# Side-chain swaps in a minibinder against a bacterial acyltransferase

The target was a bacterial acyltransferase.

Target sequence: MPFKRAMLRQCGKKVIIGKGSDLTYHNITLGNHVSIGKNAMFMCTRAQIKVGDHVMFGPHVFMITGGHRTDVVGRYMDSVGNGEKLPENDKDIVIEGDNWIGANSIILKGVTIGKGAVVAAGAVVTKDVPPYSIVGGVPARVVKMRLSDEDITSHEKILHF

Starting binder: GRLSDEQLEDFIGVGQDMFRKLRQVQDAGGSTPEQRAQIARSHAEMFRVKASLPQDQRDEFIERIQ

In silico complex, binder last:
């Protein structure tokens, strides 16, 4: 555990990384009170994954910041090298804090998971997730709000969040 | 455990195919039951095989599917 935490770009207090997880450590920032379930794959060779405070990841969560060009005429996509990528092909993932990211979920490049949001198990998240929403499905869509507007106000006031 | 060179190439293909399927769902803005099943199967297989690989083969897999 200490060896893994030392390899991260930044790592807060009370961080647990589950067994069998594969992380691109030098491009990952973890805040305080972050638990990563077993066999996670956080793949971010050419962009960053930034995780805030109080985030729970279930087992088998897959995140990838990379993509490939699909716009090059006359070449197979796998022949276009990393040096030929456009800026949008590698984009950060941001997880803002107070989140539950369900088991077996997949989060794609450029996505921000808003504060207080929940990603249901098995979801494929292709777009930003609004704060305090619960998203699910493939591709993920808002299923419901986690808290009422009044409860969000109280929640944030109490926690200074 | 350790894969032969051919087996590792096949496994890298599974990962690349999963990425292609995820892109299809993203571009379409929706999914069919069959697409969801294919993604779930690829996801499960990828994690099952990866969990048993020695580190050098895991590192190669991770590098080649990004």
């Amino acid at each position: 555990m200490p060896f893994k935490r030392a390899m991260l770009r930044q790592c807060g207090k009370k961080v647990i990384i589950g067994k069998g997880s594969d992380l691109t450590y030098h491009n990952i920032t973890l805040g305080n009170h972050v638990s990563i379930g077993k066999n996670a794959m956080f793949m971010c060779t050419r962009a960053q994954i930034k995780v805030g405070d109080h985030v729970m990841f279930g087992p088998h969560v897959f995140m990838i910041t990379g993509g490939h060009r699909t716009d090059v005429v006359g070449r197979y996509m796998d022949s276009v090298g990393n040096g030929e990528k456009l800026p949008e092909n590698d984009k950060d993932i941001v997880i803002e804090g107070d989140n539950w990211i369900g088991a077996n979920s997949i989060i794609l490049k450029g996505v921000t998971i808003g504060k207080g949001a929940v990603v249901a198990a098995g979801a494929v998240v292709t777009k930003d997730v609004p704060p305090y929403s619960i998203v699910g499905g493939v591709p993920a869509r808002v299923v419901k709000m986690r808290l009422s507007d009044e409860d969000i106000t109280s929640h944030e006031k109490i926690l200074h969040f | 455990g350790r894969l032969s060179d051919e087996q590792l190439e096949d496994f890298i293909g599974v990962g690349q195919d999963m990425f292609r399927k995820l892109r299809q769902v993203q571009d379409a803005g929706g999914s069919t039951p069959e697409q969801r099943a294919q993604i779930a199967r690829s996801h499960a297989e990828m994690f099952r095989v990866k969990a048993s690989l020695p580190q050098d083969q895991r590192d190669e897999f991770i590098e080649r599917i990004q």

Each effect rests on a computed assessment of a predicted interface, so neither structures nor outcomes were measured.

## Helix 1 and the contacts of helices 2 and 3

The first candidate carried R23H/G30E, and its predicted effect was neutral. On helix 1, Arg23 had hydrogen-bonded to target Thr70, whereas histidine bonded to the backbone of target Gly66 and lay against Gly67. One polar contact may have replaced another, while Glu30, in the following loop, only grazed target Pro139. The starting binder remained the working design.

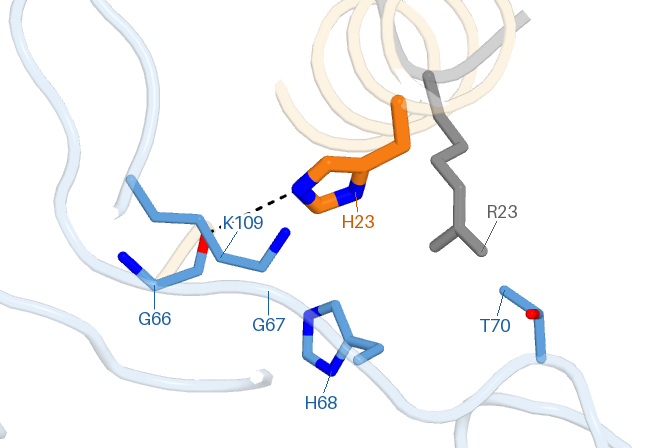
R23H beside target Gly66, Gly67 and Thr70, with the old side chain in gray, the new one in orange and target residues in blue. In every panel, a dashed line is a polar contact in that particular model; the text follows the consensus of the predictions, so the two can differ.

With F47K/R58K, the modelled interaction got much weaker. Phe47 on helix 2 had rested against target Asn39, Ala40, Met41, His60 and Phe62, and Arg58 on helix 3 had formed a salt bridge with target Asp22. The candidate could not be placed reliably. Putting a charge against that partly hydrophobic patch was a plausible cause, though the pair did not isolate it.

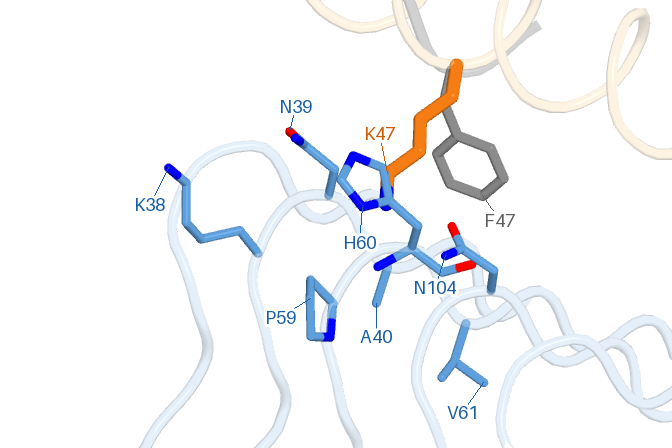
F47K laid onto the earlier design's pose, near target Asn39, Ala40 and His60.

V25M left the modelled interaction about as strong as before. The longer helix 1 side chain kept valine's contacts with target Val138 and Pro139 and also reached Thr126. Contacts shifted elsewhere, with binder Gln26 gaining target Leu108 and binder Met18 losing target Phe62, so gains and losses may have cancelled. The swap was not kept.

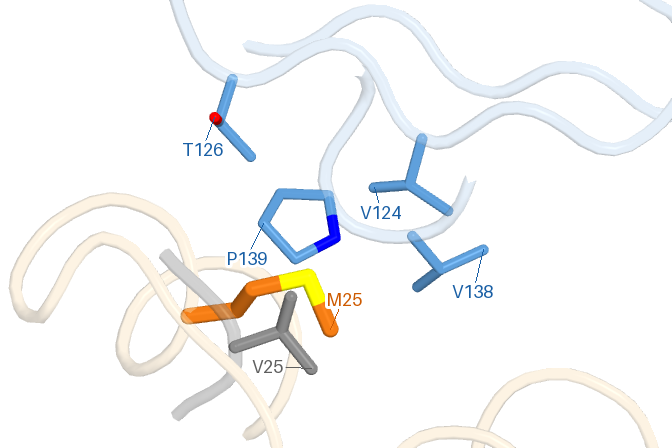
V25M beside target Thr126, Val138 and Pro139.

Next came M46L/I62V, with no appreciable predicted effect. Met46 on helix 2 had pressed against target Met41 and Phe62, which leucine only brushed. On helix 3, Val62 retained isoleucine's contact with target Met43 but not Asp22, and binder Phe61 joined it against Met43. Both positions seemed to tolerate a shorter hydrophobic side chain, but neither swap was adopted.

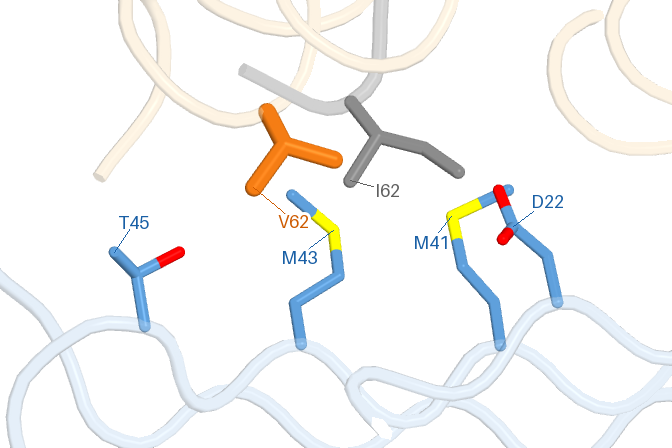
I62V near target Asp22 and Met43.

## Helix 1 and the loop beside target Val138

For L22W/E63H, the predicted effect was strongly negative. Leu22 on helix 1 had nestled against target Ile106, Leu108 and Val124, whereas Glu63 on helix 3 had scarcely reached target Thr45 and Arg46. No dependable pose emerged. Tryptophan's bulk on that aliphatic patch was the likelier problem, although this candidate alone could not establish it.

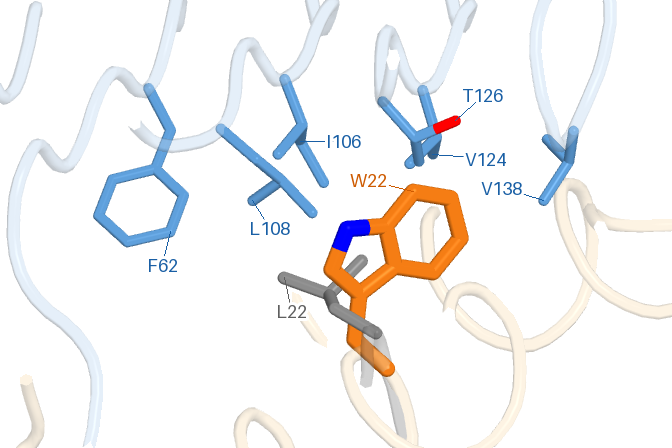
L22W laid onto the earlier design's pose, among target Ile106, Leu108 and Val124.

V25I/S31M made the modelled interaction far weaker. Binder Val25 had touched target Val138 and Pro139, and Ser31, in the loop after helix 1, had sat against target Val138 and hydrogen-bonded to its backbone. Methionine is larger and has no hydroxyl for that bond, but the new contacts were uncertain, and either swap could have contributed.

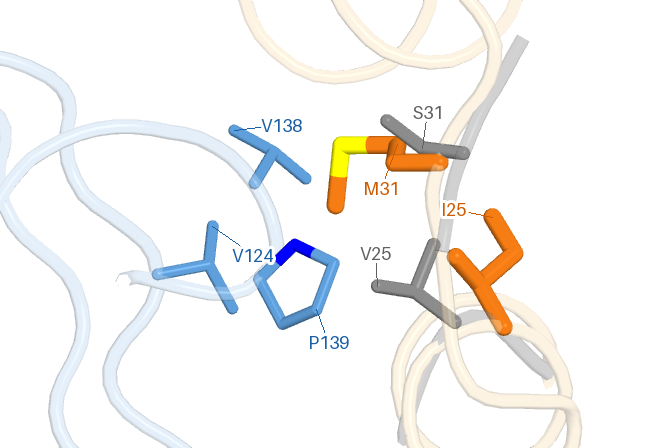
V25I/S31M laid onto the earlier design's pose, beside target Val124, Val138 and Pro139.

S31L, made alone, had a large negative predicted effect. Again the binder had no trustworthy placement, and this time replacing serine was sufficient. Taken with the methionine result, this suggested that the loop needed a small side chain able to hydrogen-bond to the backbone of target Val138.

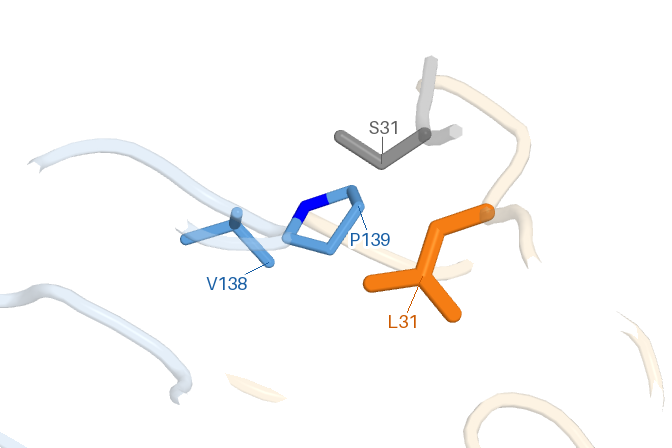
S31L beside target Val138 and Pro139.

After G29E/G30I, the modelled interaction was essentially unchanged. In the same loop, Glu29 preserved glycine's backbone hydrogen bond to target Arg141 and added a salt bridge with target Lys127, while Ile30 stayed at the fringe near target Pro139. Salt bridges at an interface's edge often contribute little because water competes for both charges, which may have applied here. The starting binder was still the working design.

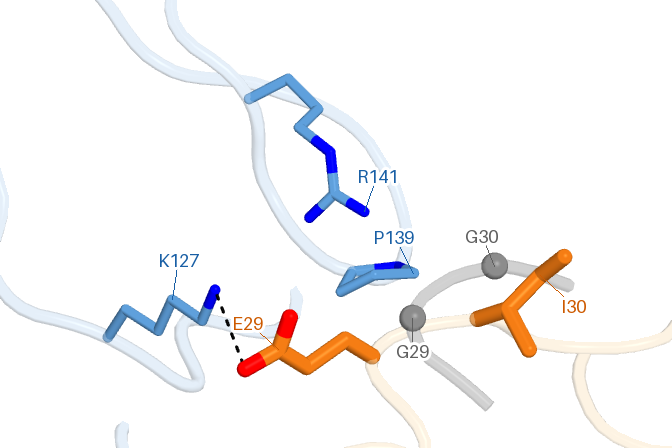
G29E/G30I near target Lys127, Pro139 and Arg141.

## The target's strands around Met43 and Ile64

The candidate F19V/A51P had a large positive predicted effect and became the working design. Phe19 on helix 1 had contacted target Ile64, Gly67 and His68, and valine kept only Ile64. On helix 2, Pro51 met target Asn39, where alanine had made no lasting contact. Binder Arg23 and Gln26 also gained hydrogen bonds to the backbones of target Gly66 and Lys109, respectively. Removing the ring may have let helix 1 settle, or proline may have reshaped helix 2, but their contributions were never separated.

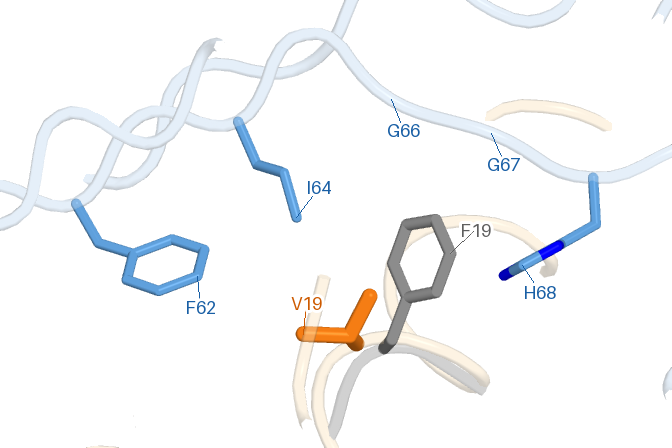
F19V beside target Ile64, Gly67 and His68.

On this background, R58K/I62E was neutral in its predicted effect and was not retained. Lys58 preserved the salt bridge with target Asp22 but lost arginine's hydrogen bond to the backbone of target Gly20. Glu62 still lay against target Met43, although it brought a like charge close to Asp22. The tolerance of Lys58 pointed to F47K as the likelier source of the earlier F47K/R58K loss.

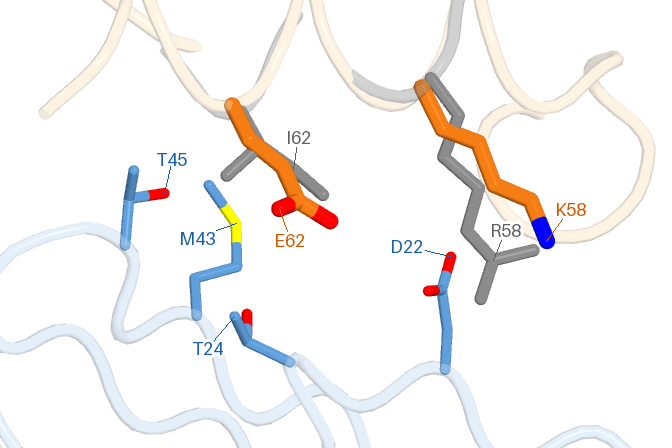
R58K/I62E near target Asp22 and Met43, with the old binder laid onto the new pose.

With F47H/I65R, the modelled interaction weakened sharply. Binder Phe47 had covered the patch around target Met41 and Phe62, and Ile65 on helix 3 had leaned on target Met43. Both swaps put more polar groups against hydrophobic partners, a possible explanation, but the pose was too uncertain to show which mattered.

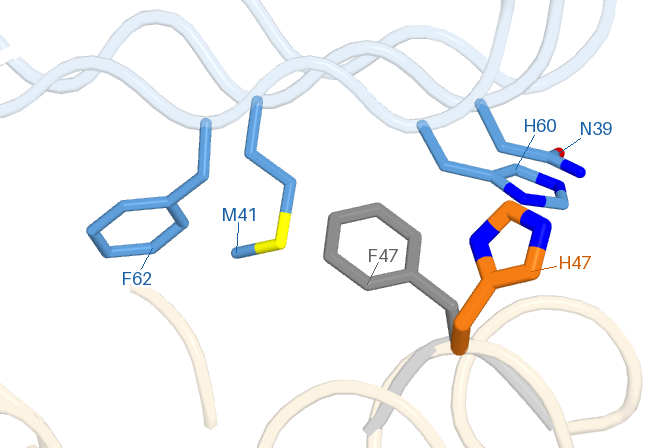
F47H laid onto the earlier design's pose, near target Asn39, Met41, His60 and Phe62.

The predicted effect of R23Y/Q66H was negative. Tyr23 kept arginine's hydrogen bond to the backbone of target Gly66 and its contact with Gly67. At the binder's C-terminus, His66 stayed against target Met43 but exchanged glutamine's hydrogen bond to target Thr45 for a backbone-mediated one to target His68. That exchange may have been unfavorable, though tyrosine could also have been responsible.

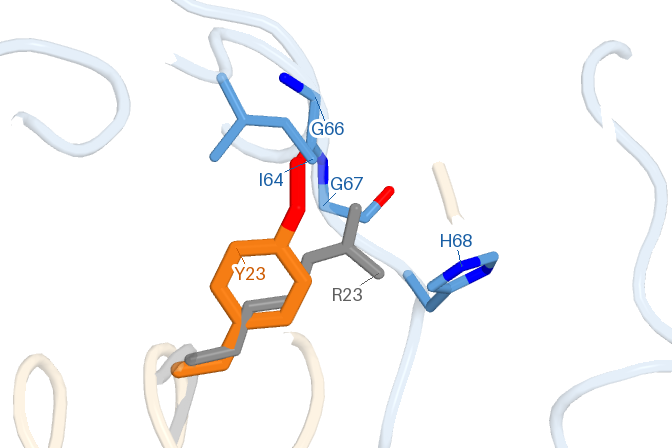
R23Y beside target Gly66, Gly67 and His68.

## The surface around target His60

D27Y/F47Q made little difference to the modelled interaction and was set aside. On helix 1, Asp27 had hardly reached target Thr70, and tyrosine found no steady partner. Gln47 gave up the ring's contacts with target Asn39, Met41 and Phe62, but stayed against His60 and hydrogen-bonded to Asn104. That bond may have offset the lost packing, so polarity alone did not rule out a side chain here.

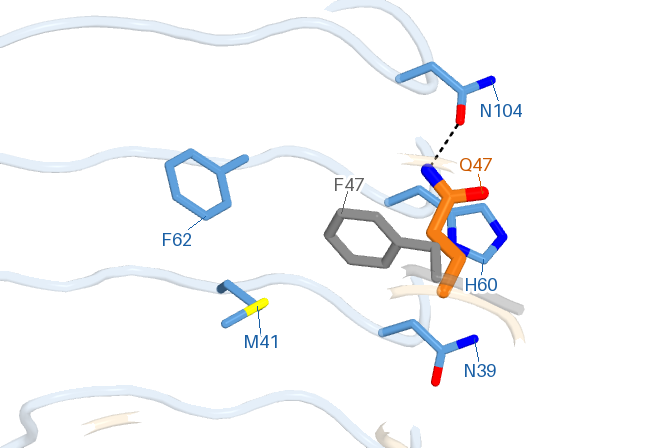
F47Q near target His60, Phe62 and Asn104.

For V19I/H43L, the modelled interaction got much weaker. His43 on helix 2 had hydrogen-bonded to the backbone of target His60 while touching His60, Asn104 and Ile106. Leucine could not make that bond and contacted target Phe62 and Ile106 instead. Ile19 added target Phe62 to valine's Ile64 contact, while binder Arg23, Gln26 and Lys50 lost hydrogen bonds to the target backbone. Losing histidine's anchor was a plausible cause, but so was restoring bulk at position 19.

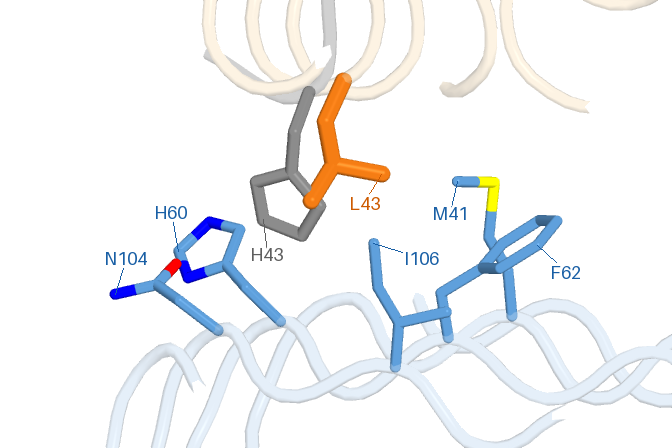
H43L among target His60, Phe62, Asn104 and Ile106.

## The binder loop and the patches flanking target Phe62

G30E on its own had a positive predicted effect and joined the working design. Glutamate, like glycine before it, merely skimmed target Pro139, so the contacts did not explain the gain. The same swap had been neutral alongside R23H in the starting binder, suggesting that its value depended on the surrounding sequence.

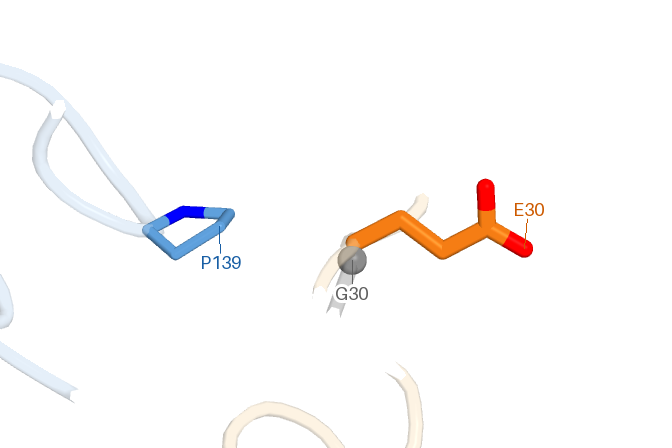
G30E beside target Pro139.

When L22W was made alone, the predicted effect was strongly negative. Tryptophan kept leucine's contacts with target Ile106 and Leu108 but touched Phe62 instead of Val124, and binder Gln26 lost its hydrogen bond to the backbone of target Lys109. The large ring probably disturbed the seating of helix 1, consistent with the L22W/E63H result. Leucine stayed.

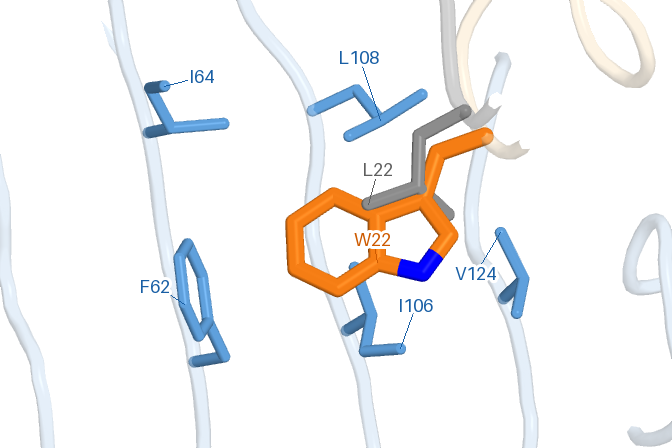
L22W among target Phe62, Ile106, Leu108 and Val124.

With M46V/F47M, the modelled interaction got stronger, and both swaps were kept. Met47 preserved phenylalanine's contacts with target Asn39, Met41, His60 and Phe62. Val46 withdrew from target Phe62 and only brushed Met41, while binder Arg23 gained contact with target His68. Flexible methionine beside a smaller neighbor may have fitted this surface better, although neither swap was tested alone.

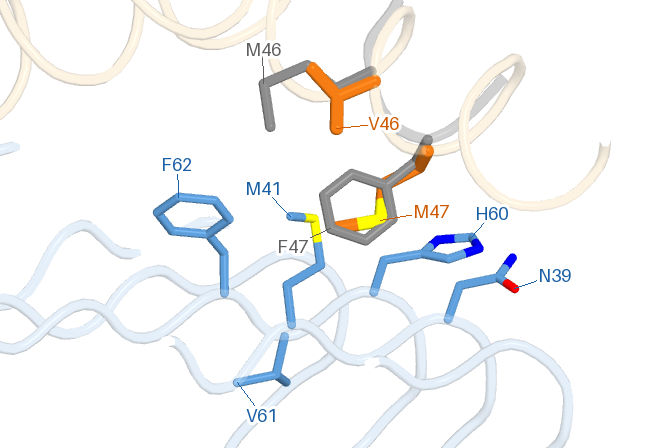
M46V/F47M beside target Asn39, Met41, His60 and Phe62.

## The whole interface

The best design overall carried F19V/G30E/M46V/F47M/A51P. Its interface was confidently predicted, and its modelled interaction was much stronger than that of the starting binder.

Final binder: GRLSDEQLEDFIGVGQDMVRKLRQVQDAGESTPEQRAQIARSHAEVMRVKPSLPQDQRDEFIERIQ

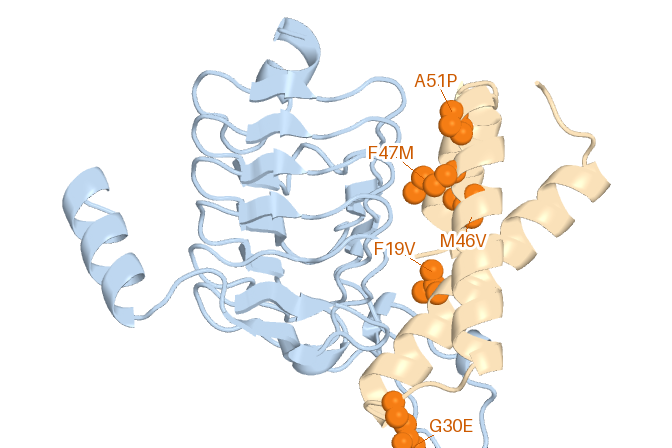
The final complex, with the target in pale blue, the binder in pale orange and side chains that differ from the start as orange spheres.

The predictions favored hydrophobic side chains of moderate size on the binder: Leu22 against target Ile106, Leu108 and Val124, Val19 against target Ile64, and Met47 across target Met41 and Phe62. Val19 was favored together with Pro51, and Met47 together with Val46. Glu30 helped in the later background for no evident structural reason.

They also favored keeping polar side chains that reached the target's backbone, most clearly binder Ser31 at target Val138 and, less certainly, binder His43 at target His60. The best design retained positive charges at binder positions 50 and 58 beside target Asp22, Ile65 against target Met43, and hydrogen-bonding glutamines at positions 26 and 66, though none was tested in isolation.

The clearest choices to avoid were tryptophan at binder position 22 and a larger hydrophobic residue at 31. Lysine or histidine at 47 and leucine at 43 were also suspect, on evidence from paired swaps only. Across the series, the predictions favored a close fit and preserved backbone hydrogen bonds over simply adding contacts.